# Side-chain changes in a minibinder against a Planctomycetota anti-sigma factor antagonist

The binder covers a largely helical surface of an anti-sigma factor antagonist from Planctomycetota. A helix bearing serines, isoleucines and a lysine runs through the middle of this surface. On one side lies a patch of valine, threonine and methionine, and on the other a loop with aromatic residues leads into a histidine-bearing helix.

Target sequence: MTNKVFRLERDGNVLIVIPQGDASGFRYHDVHQESNTTLQVLDDPSLVHVVVDFTSEQMLGSIIISVVIKVCRKVSGKGGKAVFCNASADMLEVLQTMNLTRMWTHYLSRSEAIAAVRAD

Starting binder, 65 residues: SLAVLPEVVELLVELLDASEDDPAVRELFEEFARAIDEAERRGASREEMKRIVERYKRRRRALRQ

Predicted complex (target, then binder):
């Protein structure tokens, strides 16, 4: 049984990226392949912004965080906005300890995050 | 808490970037990702995690030759 690492949803020009699980359930090609797929979706010029939604209750490992960083950097590098939302207390502590929330603001809900990236 | 080490994430990002056009780097990424996943699951110490990172940094540098 193969589980997807990232669920992707779209709200207009915003890509919503939802990490589904940690690397302990991954197959080698699944993470590499899903990372590439996610980055390739962002080549669509109609997608401008990213919201990473941590609503899943799964423990995130270093591998998932590394892909999240690459996604957020790609969006920021193209002039769009990247933000986080719905992180558990434990996940938020990890993001803060790594100084990621200084670069990409965390919001308590998906709707707040979407509004923030569109507020240009 | 020290659940995730920045050095681990930095190397994962570097290998994932370099793997797009290089099958040897892709293979190295997959080996490193497995080693990190296994070590994180068993609660490996910060020192062991840093030793893993250094081993894979050395292998990465060797591939640039």
């Amino acid at each position: 049984m193969t589980n997807k690492v990232f669920r992707l949803e779209r709200d207009g020009n915003v890509l919503i990226v939802i990490p589904q699980g940690d690397a302990s359930g991954f197959r080698y090609h699944d993470v590499h392949q899903e990372s590439n797929t996610t980055l390739q979706v962002l080549d669509d010029p109609s997608l401008v912004h990213v919201v990473v939604d941590f609503t899943s209750e799964q423990m995130l490992g270093s591998i998932i965080i590394s892909v999240v960083i690459k996604v957020c950097r790609k969006v920021s590098g193209k002039g769009g906005k990247a933000v986080f939302c719905n992180a558990s207390a434990d996940m938020l502590e990890v993001l803060q300890t790594m100084n990621l929330t200084r670069m990409w603001t965390h919001y308590l809900s998906r709707s707040e995050a979407i509004a923030a990236v569109r507020a240009d | 808490s020290l659940a995730v080490l920045p050095e681990v994430v930095e190397l994962l990002v570097e290998l994932l970037d370099a793997s797009e056009d290089d099958p040897a780097v892709r293979e190295l990424f997959e080996e490193f990702a497995r080693a990190i996943d296994e070590a994180e699951r068993r609660g490996a110490s910060r020192e062991e995690m840093k030793r893993i990172v250094e081993r894979y940094k050395r292998r990465r540098r060797a591939l640039r030759q």

All structures and effects on binding described here are computed, reflecting a model's assessment of the interface, and none has been measured.

In the starting design, V4, V9, L12, V13 and L16 of the binder's first helix lie along the target's central helix, and binder D17 forms a salt bridge with target K70. The second helix sets A33 against target I63 and hydrogen-bonds through E40 to target S62. Each candidate is made from, and compared with, the working design, meaning the highest-ranked design up to that point. All changes are in the binder.

## The central helix and its flanks

The change P6→A, early in the first helix, is predicted to diminish binding greatly. Proline and alanine alike only graze target M98. The differences appear nearby, where binder L2 meets target T97 while binder V4 leaves target S62, I65 and V94. Proline restricts the backbone, so in this setting it may help to position its neighbours.

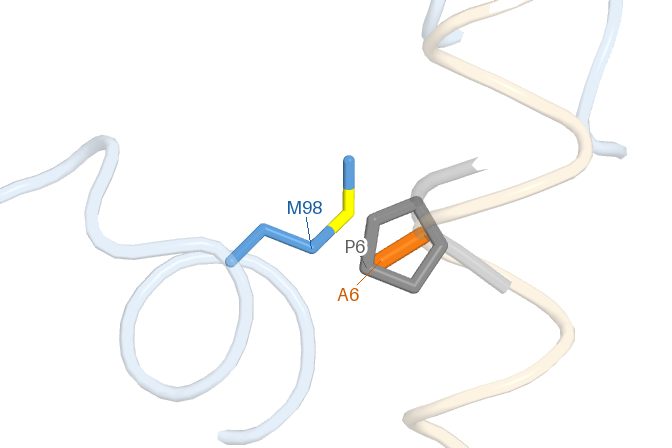
The change P6→A is shown beside target M98, with the old side chain in gray, the new one in orange and the target in blue. Dashes in these pictures mark polar contacts in a single prediction; only those that persist from model to model count as bonds in the text.

A candidate combining V13→Y and E40→Y ranks far lower than the working design. Binder V13 rests against target S66, I69 and K70, whereas the tyrosine lies against K70 and R73. In the second helix, Y40 gives up the glutamate's hydrogen bonds to target S62 and finds no lasting partner. Either the displaced packing or the lost polar bonding could account for the drop.

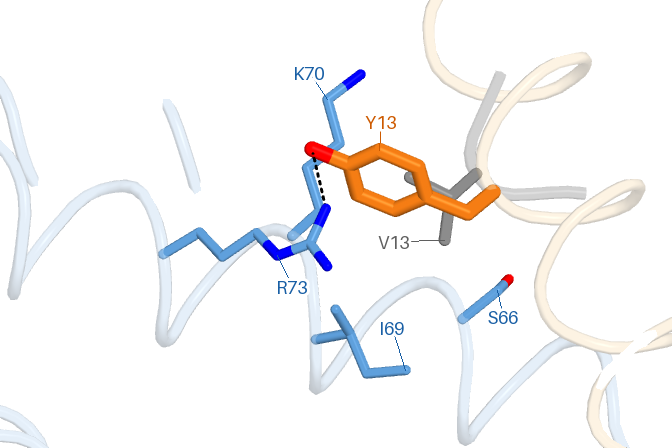
The change V13→Y is shown with target S66, I69, K70 and R73.

Together, R34→Q and I36→Y in the second helix are predicted to diminish binding sharply. The arginine hydrogen-bonds to and leans on target Y28, which glutamine scarcely reaches. Binder Y36 gains a hydrogen bond and closer contact with target S62, but binder V4 loses target S62 and I65, and binder L16 loses target H32. The tyrosine may crowd the first helix, although the changes cannot be judged separately.

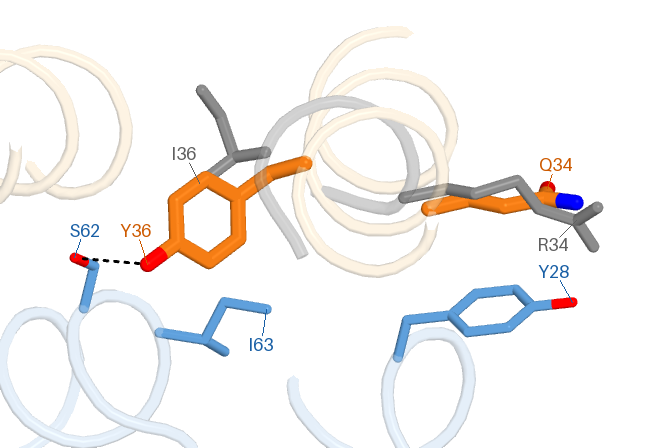
The changes R34→Q and I36→Y are shown with target Y28, S62 and I63.

With E40→A alone, the candidate ranks lower. Alanine cannot replace the carboxylate's hydrogen bonds to the backbone and side chain of target S62. The binder shifts, gaining contacts such as F29 with target I63, while its V4 and V9 withdraw from target S62. This suggests that the glutamate helps hold the binder in register.

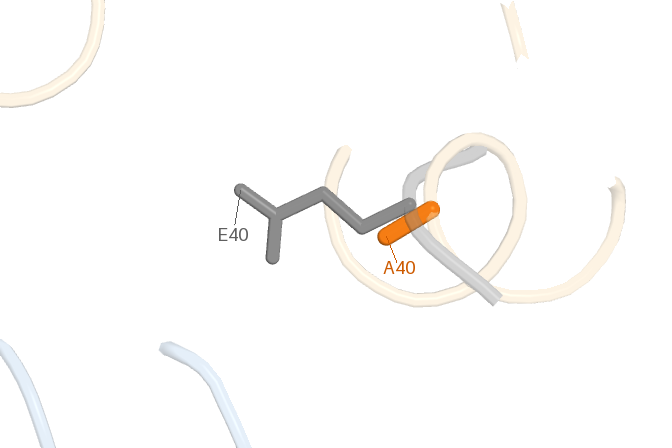
The change E40→A is shown with the old binder laid onto the new pose and no target residue near enough to draw.

Next, V4→Q is predicted to diminish binding. Valine, at the start of the first helix, nestles among target S62, I65 and V94. Glutamine keeps S62 and I65 and hydrogen-bonds to the backbone of target L60, but loses V94, and binder E40 releases the backbone of target S62. The new polar bond apparently does not repay these losses.

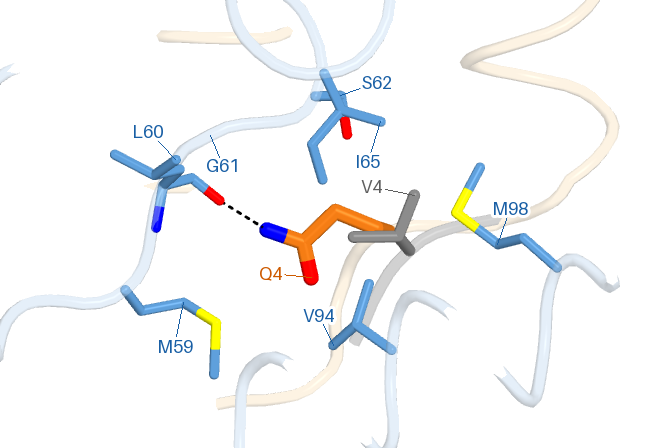
The change V4→Q is shown with target residues including L60, S62, I65 and V94.

## The margins of the interface and the valine–methionine patch

The candidate carrying A35→I, in the second helix, ranks higher and becomes the working design. Neither side chain keeps steady contact with the target. Elsewhere, binder P6 settles against target M98 and binder R41 loosens from target S24. These contacts do not explain the gain, which might arise from packing within the binder.

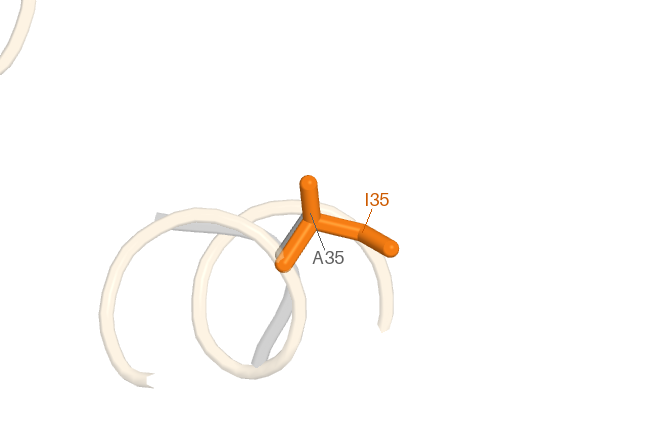
The change A35→I is shown with no target residue near enough to draw.

Introducing V4→D is predicted to diminish binding severely. Aspartate abandons the valine's contacts with target S62, I65 and V94 and only brushes T97, while binder P6 slips from target M98. A short, charged side chain is costly to strip of water, which probably makes it a poor match for this mostly nonpolar patch.

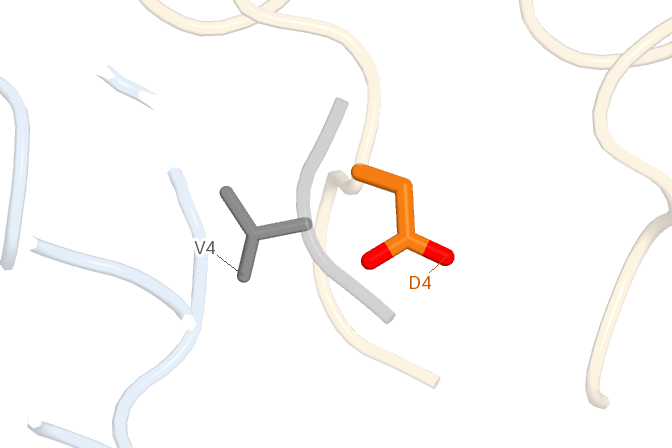
The change V4→D is shown with the old binder laid onto the new pose and no target residue within drawing distance.

The neutral counterpart, V4→N, ranks lower than the working design. Asparagine stays against target I65 and V94, reaches M98 and hydrogen-bonds to S62, although binder P6 again loses target M98. The contacts alone offer little explanation, but burying an amide may cost more than its hydrogen bond returns.

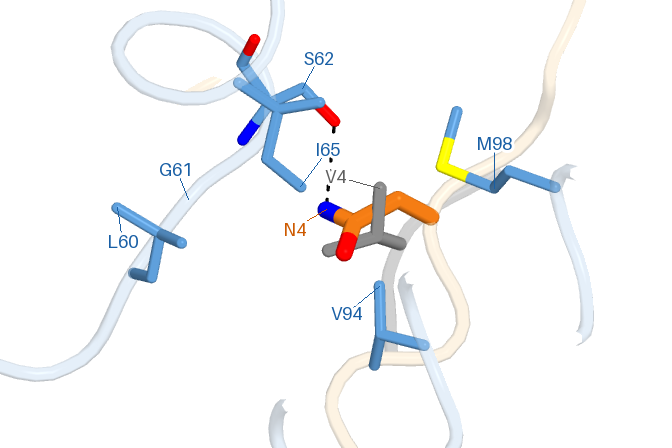
The change V4→N is shown with target residues including S62, I65, V94 and M98.

Pairing V4→A with R41→A is predicted to diminish binding. Binder A4 only skims target V94 and M98, in place of the valine's fuller packing. In the second helix, A41 forfeits the arginine's faint contacts with target S24, G25 and F26. Lost nonpolar bulk at position 4 is a plausible cause, though a contribution from position 41 cannot be excluded.

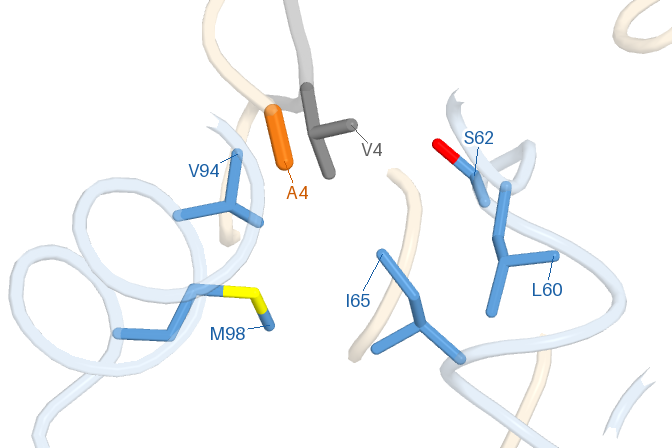
The change V4→A is shown with target L60, S62, I65, V94 and M98.

With V4→K, the candidate ranks lower. Lysine retains target I65 and V94 and exchanges S62 for G61, and binder P6 parts from target M98. Its long chain offers some hydrocarbon surface, but also flexibility and a charge. Taken together, the variants suggest that in this pose the site prefers a compact, branched, nonpolar residue.

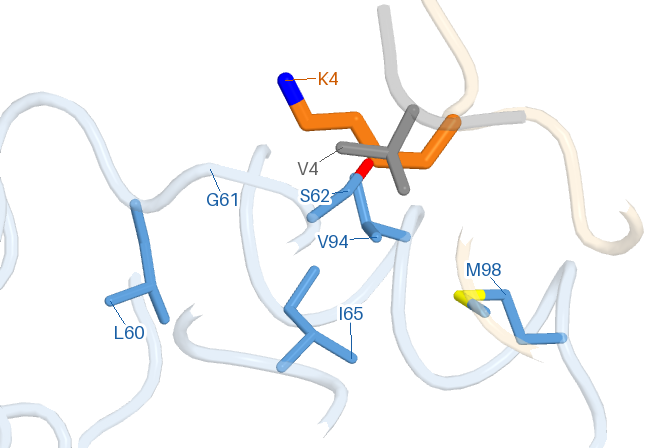
The change V4→K is shown with target residues including G61, S62, I65 and V94.

The combination of L5→F and E30→Q is predicted to boost binding, and both changes join the working design. In the first helix, leucine has no lasting target contact, whereas phenylalanine just reaches target S62. In the second, glutamine keeps the glutamate's light contact with target Y28 and also brushes H29. Such marginal contacts do not account for the gain or show which change is responsible.

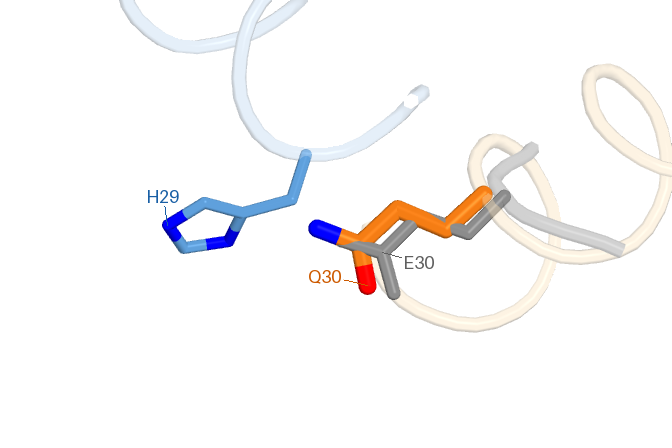
The change E30→Q is shown beside target H29.

## Around target S62, I63 and S66

A candidate with L12→E and D37→N ranks lower. Binder L12 lies over target S62, I63 and S66, and glutamate there hydrogen-bonds to the serines and the I63 backbone. Binder N37 trades the aspartate's contact with target Y28 for a faint one with F26, and binder A33 loses target I63. Burying a charge mid-interface may outweigh the new bonds, though neither change is tested alone.

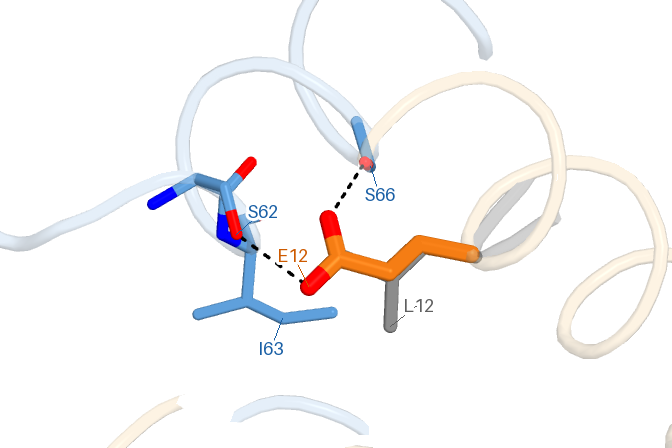
The change L12→E is shown with target S62, I63 and S66.

Made together, P6→A and L12→G are predicted to boost binding, and both are carried forward. Binder A6 now rests on target M98, while G12 gives up the leucine's packing and retains only slight contact with target S66. The pose shifts: binder V4 leaves target S62, I65 and V94, binder F5 moves onto target G61 and S62, and binder L2 meets target T97. Removing the leucine may let the helix settle so that F5 takes over the patch. Because P6→A alone ranks far lower in the starting design, its effect appears to depend on the surrounding residues.

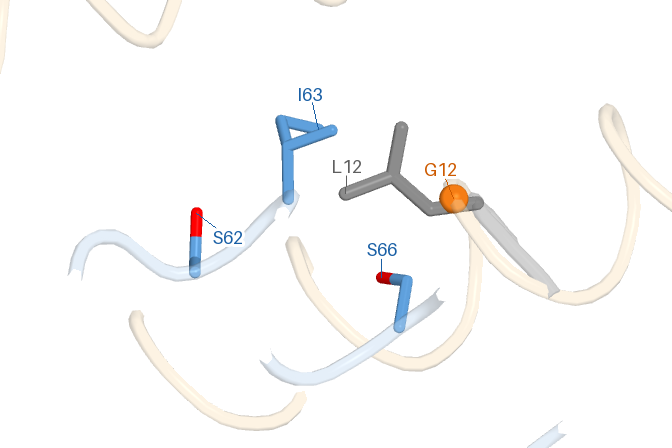
The change L12→G is shown with target S62, I63 and S66.

In this new setting, E40→F ranks far lower. The glutamate's hydrogen bonds to the backbone and side chain of target S62 disappear, the ring finds no stable partner, and binder I36 loses target I63. As with tyrosine and alanine here, the likely deficit is a well-placed hydrogen-bond acceptor at the start of the target helix, where backbone amides are exposed.

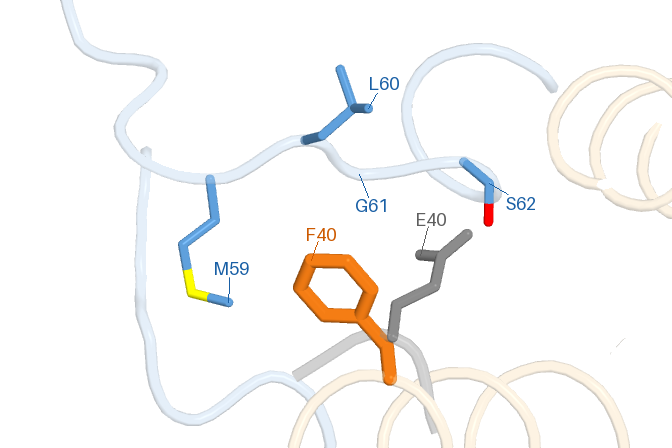
The change E40→F is shown with target M59, L60, G61 and S62.

## The aromatic loop and the helix bearing target H32

The changes G12→Y and A33→F are together predicted to diminish binding greatly. Binder Y12 reaches target I63 and S66, and F33 adds target R27, Y28 and V31 to the alanine's contacts with F26 and I63. However, binder L16 leaves target S66 and V67, and binder S19 loses its hydrogen bond to target H32. One or both rings may prop the surfaces apart.

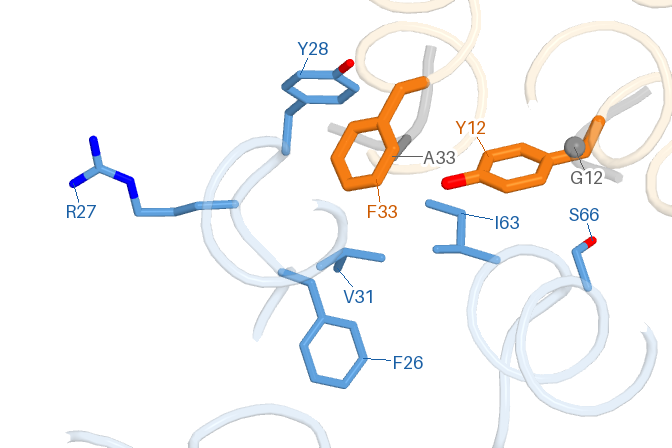
The changes A33→F and G12→Y are shown with target F26, R27, Y28, V31, I63 and S66.

Reversing a charge in the second helix with D37→R leaves the ranking about the same. Like aspartate, arginine lies against target F26 and hydrogen-bonds to its backbone. It adds contact with target Y28, while binder Q30 loses target H32 and binder R41 releases the backbone of target A23. The position seems to tolerate either charge, and the working design keeps D37.

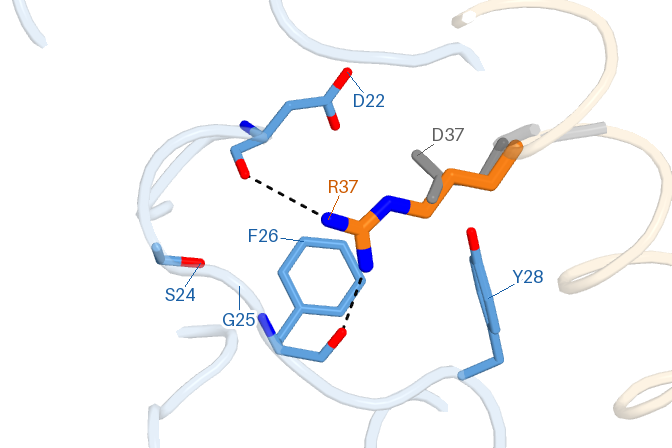
The change D37→R is shown with target D22, S24, G25, F26 and Y28.

A candidate bearing L16→A and I36→W ranks far lower. In the working design, L16 sits against target S66, V67 and K70, and I36 against target I63. The altered binder cannot be placed reliably, so its contacts are unknown. A cavity left by alanine or crowding by tryptophan could each disturb the fit.

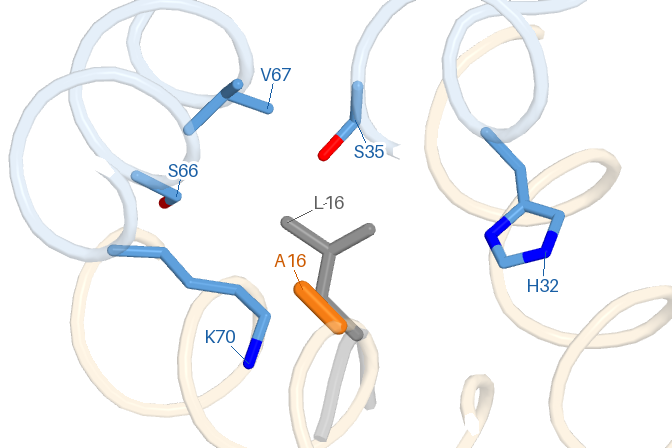
The change L16→A is shown with target H32, S35, S66, V67 and K70.

With V8→A and F29→Y, predicted binding is essentially unchanged, and neither change is kept. Alanine loosens the valine's contact with target S62. Tyrosine keeps the phenylalanine's contacts with target V31 and H32, loses I63 and hydrogen-bonds to S35. Binder L16 also moves from target S66 and V67 to S35, and binder E20 loses its salt bridge to target K70. Gains and losses may roughly cancel.

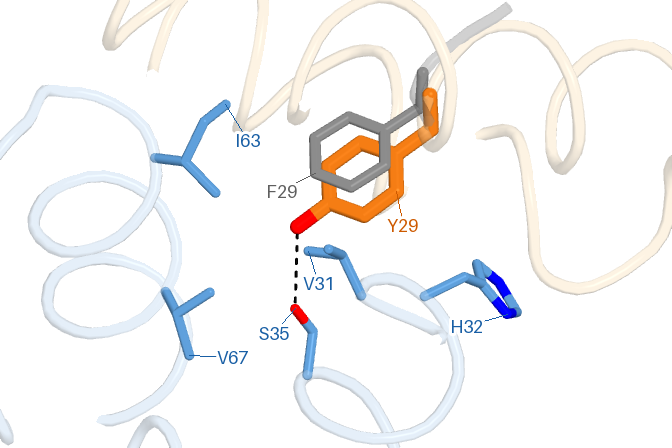
The change F29→Y is shown with target V31, H32, S35, I63 and V67.

Combining F5→A with L16→F is predicted to diminish binding sharply. Binder F5 spans target G61, S62, I65, V94 and M98, whereas alanine hardly reaches S62. Binder F16 keeps target K70 but turns from S66 and V67 toward H32, S35, N36 and L39, and the salt bridge from binder E20 to target K70 is lost. Both the vacated patch and the redirected packing could contribute.

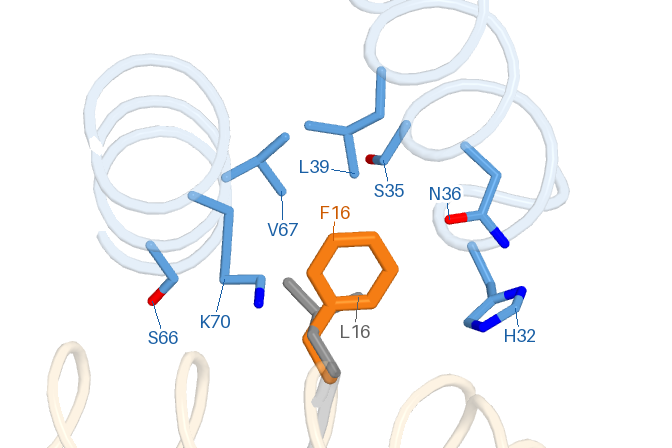
The change L16→F is shown with target H32, S35, N36, L39, S66, V67 and K70.

## The interface as a whole

The best design overall carries L5→F, P6→A, L12→G, E30→Q and A35→I. It ranks far higher than the starting design, and its interface is predicted with confidence.

Final sequence: SLAVFAEVVELGVELLDASEDDPAVRELFQEFARIIDEAERRGASREEMKRIVERYKRRRRALRQ

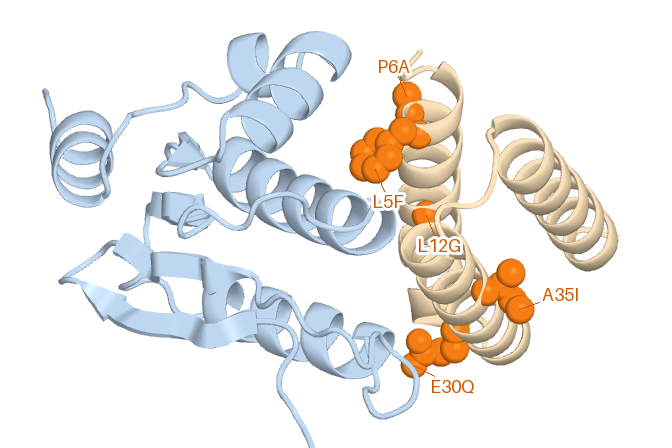
The whole final complex is shown with the target in pale blue, the binder in pale orange and side chains that differ from the start as orange spheres.

The predictions favor nonpolar cover for target I65, V94 and M98. Binder V4 supplies much of it in the starting pose, where polar and charged replacements rank lower. In the final pose F5 does so, supported by L2, A6 and V9. Further along the target's central helix, binder V13 and L16 provide aliphatic packing, D17 and E20 pair with target K70, and binder F29, F32, A33 and I36 surround target I63.

Among polar contacts, the clearest preference is for glutamate at binder position 40, hydrogen-bonded to target S62. Binder position 37, beside the aromatic loop, accepts aspartate or arginine, and position 29 appears to accept phenylalanine or tyrosine. Isoleucine is favored over alanine at position 35 despite having no steady target contact.

The models also favor a close fit at the centre, with glycine at binder position 12 in the company of F5 and A6. They disfavor candidates with a charge at position 12 or large rings at 12, 13, 16, 33 or 36, although that evidence comes entirely from paired changes. Above all, they argue against giving up E40 or trading snug nonpolar packing for additional hydrogen bonds.